# Editing a minibinder against a DUF488 protein

The target is a DUF488 domain-containing protein from Bacilli, and the sequence here may be just one domain of it.

Target sequence: MTIEIQRIYENNQSEGTRILVDRVWPRGISKEDANLDFWLKELAPTTELRKWFNHDPKLYAAFKEKYAKELRDNESQKEAFEKLKSIISNTENDVILLFAAKDEQHNQAVVLQDLLN

The starting minibinder has 63 residues: GYLTYKEMKDIMEDMVEAAEKIINQLQEKKDANGGKPFTPEEQRLNDAAFRIKDIYAEYFEYQ

The site on the target takes in a loop running from R23 to R27, the loop residue W39, the helical residues K31, K41, T47, R50 and K51, and another loop from N54 to D56. All structures and binding effects here are computed, not measured. Each design is made from the best one so far, the incumbent, and compared with it.

## E to W at position 20

Changing E to W at position 20, in the binder's first helix, is predicted to be deleterious. An acid gives way to a bulky aromatic ring, but neither this design nor the start can be placed reliably on the target, so contacts cannot explain the result.

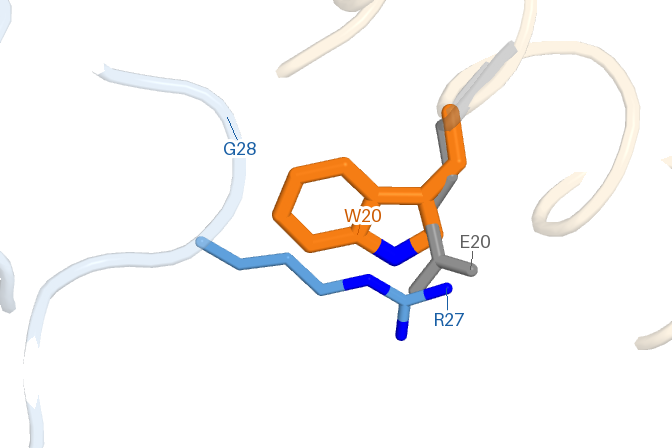
E to W at position 20, with the old binder laid onto the new pose, the old side chain in gray, the new one in orange and target residues R27 and G28 in blue. Dashes in these pictures mark polar contacts in a single prediction; some don't hold up in repeat predictions, and the text doesn't count them.

## F to H at position 50 and D to G at position 54

The design with F to H at position 50 and D to G at position 54 underperforms in silico. Its placement is also uncertain. Both edits fall in the second helix, and glycine tends to destabilize helices, though either edit could be responsible.

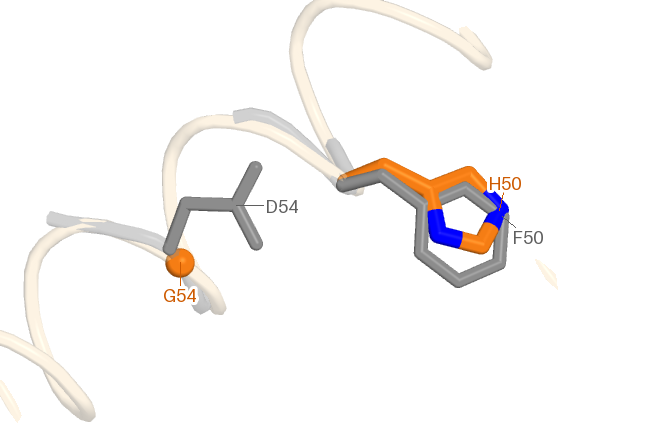
F to H at position 50 and D to G at position 54, with the old binder laid onto the new pose and no target residue near enough to draw.

## N to L at position 24

Predicted affinity is lower with N to L at position 24. A polar amide in the first helix becomes a hydrocarbon side chain, and there is no dependable pose to show why that matters.

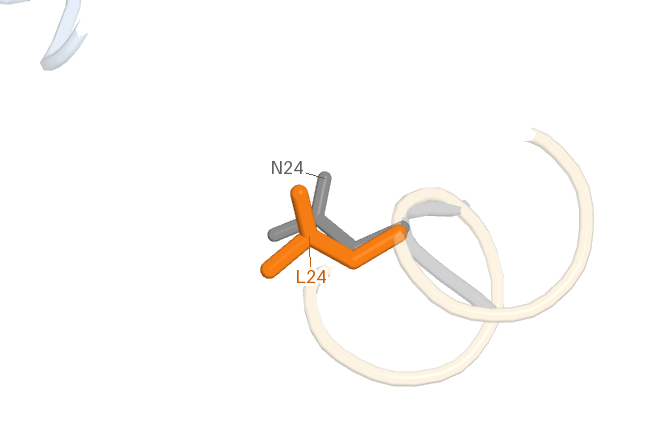
N to L at position 24, with the old binder overlaid on the new pose and no target residue within drawing range.

## E to H at position 20

With E to H at position 20, the design is less likely to bind, by the model. The edit removes a negative charge, but the interface remains undefined. The starting sequence is still the incumbent.

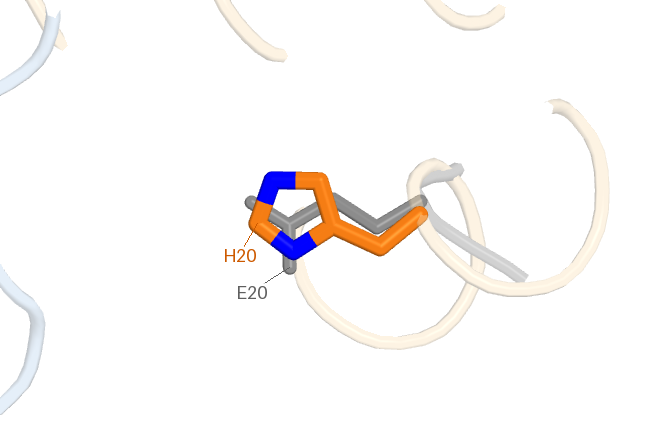
E to H at position 20, with the old binder laid onto the new pose and no target residue close enough to show.

## Y to V at position 62

Y to V at position 62 is predicted to be beneficial. The binder now has a credible pose, in which V62, in the loop at its C-terminal end, just grazes target N54. A smaller side chain may let the tail settle more easily, but so light a contact explains little. This design becomes the incumbent.

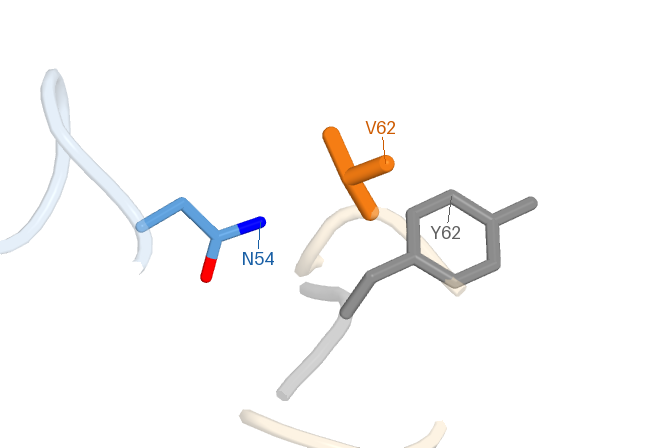
Y to V at position 62 beside target N54, with the old binder laid onto the new pose.

## E to A at position 28 and D to Q at position 54

Combining E to A at position 28 with D to Q at position 54 makes predicted affinity much lower. In the incumbent, binder E28 forms a salt bridge with target K41, and binder D54 forms one with target R27. Neutral side chains cannot keep these charge pairs, which may be why the pose becomes uncertain. The cost of each edit alone is unknown.

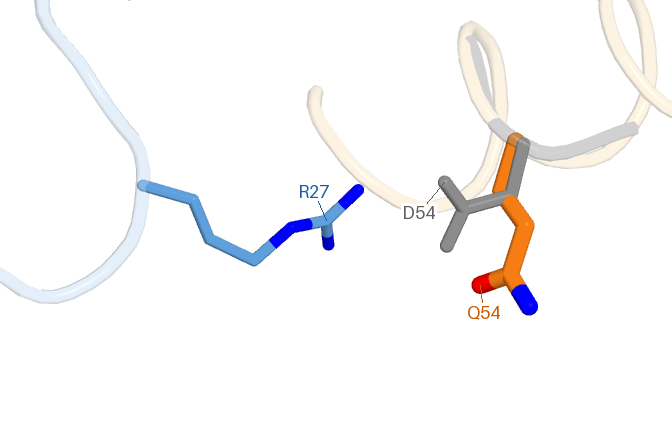
D to Q at position 54 near target R27, with the variant laid onto the incumbent's pose.

## F to H at position 50

On its own, F to H at position 50 underperforms in silico. Binder F50 rests against target R27, as aromatic rings often do with arginine. Histidine is smaller and more polar, so it is probably a poorer partner, and the variant has no reliable placement.

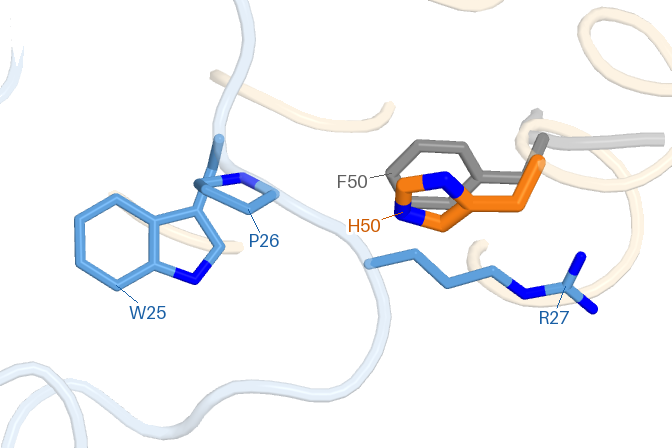
F to H at position 50, with target W25, P26 and R27.

## Q to L at position 27

Q to L at position 27 is predicted to be strongly deleterious. Binder Q27, in the first helix, lies against target W25 and hydrogen-bonds to it. With leucine, the model no longer settles on a pose. Leucine cannot make that bond, and its shape may not fit well enough to compensate.

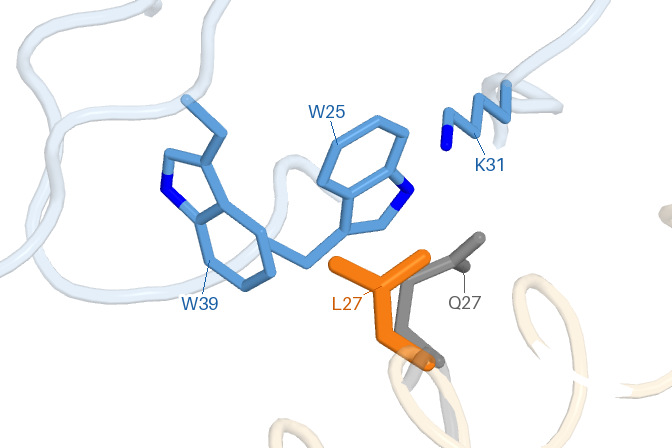
Q to L at position 27 among target W25, K31 and W39, overlaid on the incumbent's pose.

## E to L at position 20

After E to L at position 20, the design is far less likely to bind, by the model. Binder E20 sits against target V24, so leucine might seem a natural match, yet the pose becomes unreliable. With tryptophan and histidine also unfavorable earlier, the acidic group itself appears to matter.

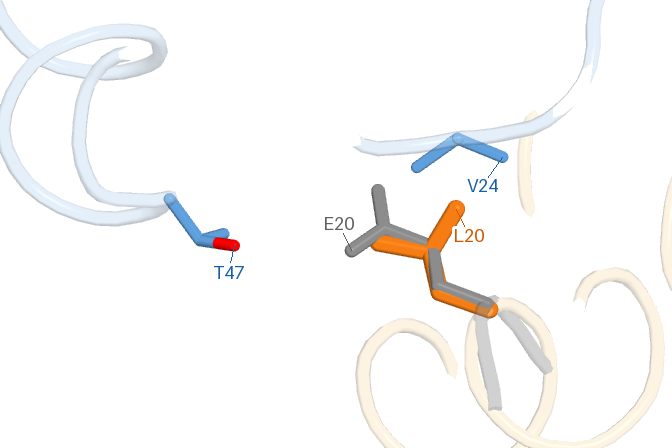
E to L at position 20 near target V24 and T47, overlaid on the incumbent's pose.

## Y to E at position 56

The design carrying Y to E at position 56 underperforms badly in silico. Binder Y56, in the second helix, has no consistent contact with the target, so contacts do not explain why the pose is lost. The ring may instead support the binder's own fold.

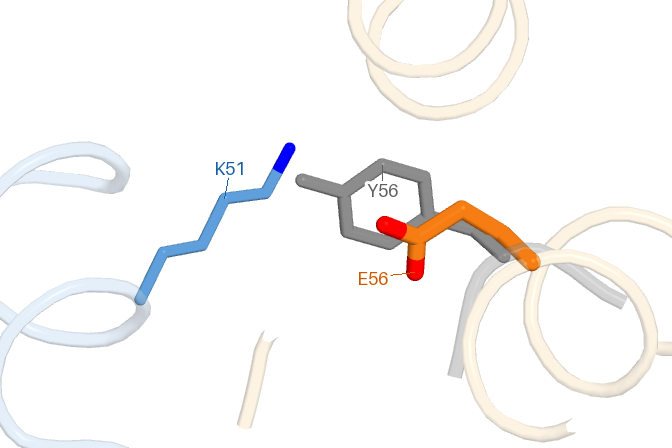
Y to E at position 56, with target K51, overlaid on the incumbent's pose.

## Q to V at position 27 and K to N at position 30

Predicted affinity is much higher with Q to V at position 27 and K to N at position 30. Binder V27 gives up glutamine's hydrogen bond, but stays against target W25 and also meets target K31. Binder position 30 makes no lasting contact before or after.

Since leucine fares poorly at position 27, hydrophobicity alone is an unlikely explanation. The more compact valine may fit where leucine cannot, or the edit at position 30 may help indirectly. Neither edit is tested alone, and both join V62 in the new incumbent.

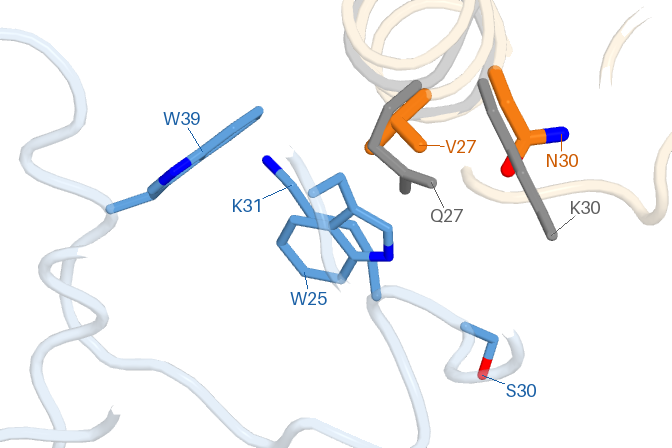
Q to V at position 27 and K to N at position 30, with target W25, S30, K31 and W39.

## E to M at position 20 and N to E at position 24

Together, E to M at position 20 and N to E at position 24 are predicted to be highly deleterious. In this incumbent, binder E20 forms a salt bridge with target R50 as well as touching V24. Binder N24 hydrogen-bonds to the backbone of target R23 and W25 and leans on W39.

Methionine has no charge to offer, while glutamate is longer than asparagine and lacks its hydrogen-bond donor. Either change could account for the variant's uncertain placement.

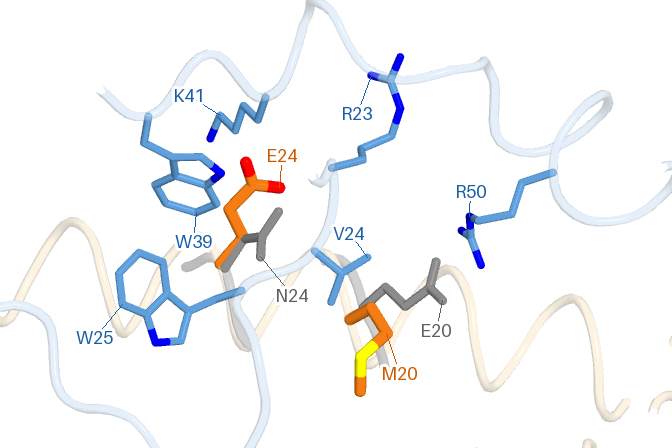
E to M at position 20 and N to E at position 24, overlaid on the incumbent's pose, with target R23, V24, W25, W39, K41 and R50.

## D to N at position 31 and F to A at position 50

By the model, D to N at position 31 with F to A at position 50 makes binding much less likely. Binder D31 nestles against target K31 in a salt bridge, and binder F50 lies on target R27. One edit removes the charge and the other the ring, and no trustworthy pose remains. Both losses may contribute.

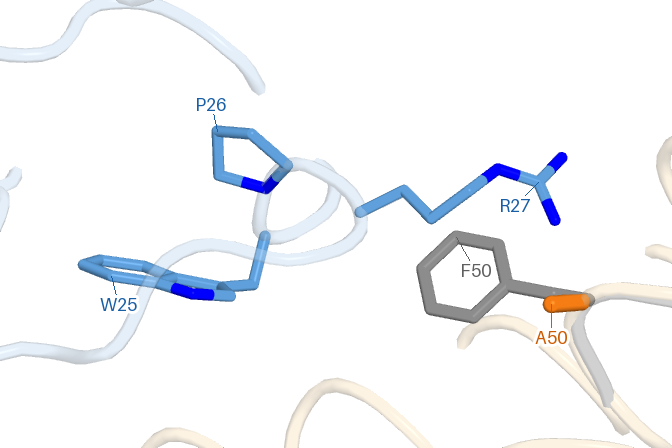
F to A at position 50 near target W25, P26 and R27, overlaid on the incumbent's pose.

## E to Y at position 20

E to Y at position 20 sharply lowers predicted affinity. Tyrosine could in principle touch target V24, but it cannot replace the salt bridge to target R50, and the binder's position becomes unclear. This again suggests a preference for the acid.

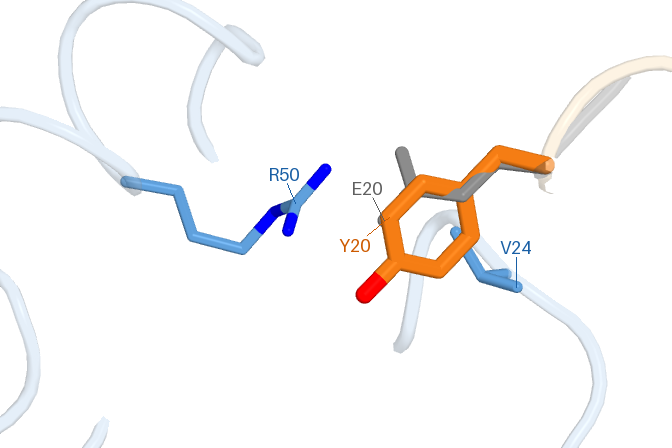
E to Y at position 20 beside target V24 and R50, overlaid on the incumbent's pose.

## F to Y at position 50 and D to F at position 54

With F to Y at position 50 and D to F at position 54, the design underperforms by a wide margin in silico. Both original residues engage target R27, and the variant cannot be placed with confidence. Losing the salt bridge from binder D54 is a plausible cause, although the added hydroxyl at position 50 could also interfere.

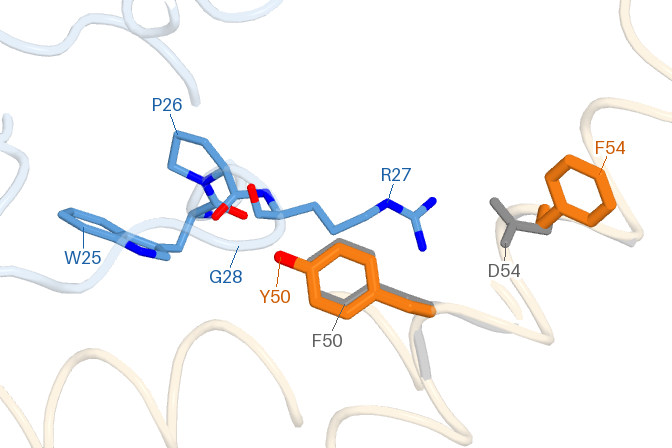
F to Y at position 50 and D to F at position 54, overlaid on the incumbent's pose, with target W25, P26, R27 and G28.

## N to I at position 24

Predicted affinity is far lower with N to I at position 24. Isoleucine's side chain cannot hydrogen-bond to the backbone of target R23 and W25, and no convincing pose emerges. Leucine and glutamate also appear in losing designs, which suggests that this spot needs a short amide.

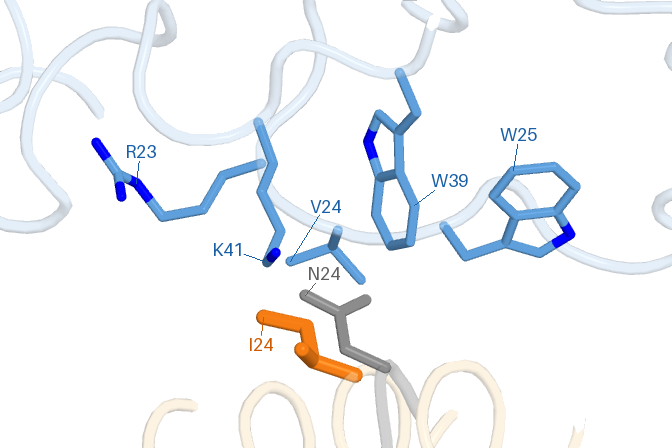
N to I at position 24, with target R23, V24, W25, W39 and K41.

## E to W at position 13

The design with E to W at position 13 greatly outperforms the incumbent in silico. Binder E13, in the first helix, only brushes target K51, whereas W13 lies across T47, R50 and K51. The broad indole ring probably suits the long, positively charged side chains of arginine and lysine.

Contacts appear elsewhere too. Binder D10 gains a salt bridge with target K51, the backbone of binder F60 hydrogen-bonds to target N54, and binder E61 settles against target H55. The edit is kept.

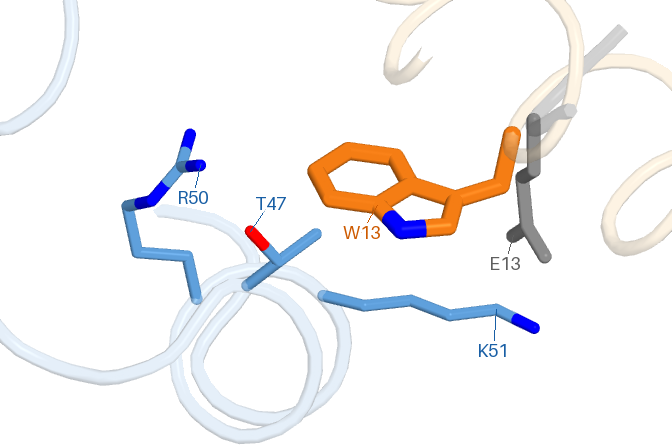
E to W at position 13, with target T47, R50 and K51.

## The final design

The best design overall carries E to W at position 13, Q to V at position 27, K to N at position 30 and Y to V at position 62. Its predicted affinity is much higher than that of the start, and its interface is modelled with confidence.

Final sequence: GYLTYKEMKDIMWDMVEAAEKIINQLVEKNDANGGKPFTPEEQRLNDAAFRIKDIYAEYFEVQ

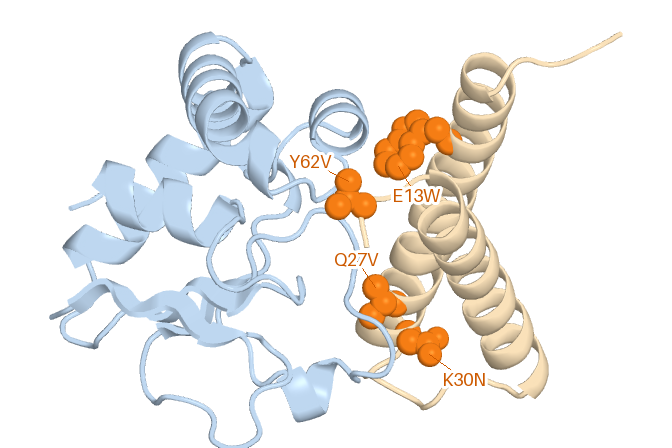
The whole final complex, with the target in pale blue, the binder in pale orange and the side chains that differ from the start as orange spheres.

## What this target wants from a binder

The predictions favor acids facing this positively charged site. Binder D10, E20, E28, D31 and D54 pair with target K51, R50, K41, K31 and R27, respectively. The evidence is clearest at binder position 20, where every replacement tried is unfavorable. Positions 28, 31 and 54 change only alongside other edits, and position 10 is untested.

Among those charges, the predictions favor a large aromatic at binder position 13 to cover target T47, R50 and K51, and phenylalanine at position 50 against target R27. They also favor asparagine at position 24 to bond with the target's loop backbone. A compact valine appears to suit position 27, at least alongside N30, and valine is preferred to tyrosine at position 62, where it ends up against target D56.

By the model, the things to avoid are neutralizing the paired acids, making position 24 hydrophobic, and putting leucine at position 27 or histidine at position 50. Glutamate in place of binder Y56 is also strongly disfavored, a reminder that a residue with no steady target contact is not necessarily free to change.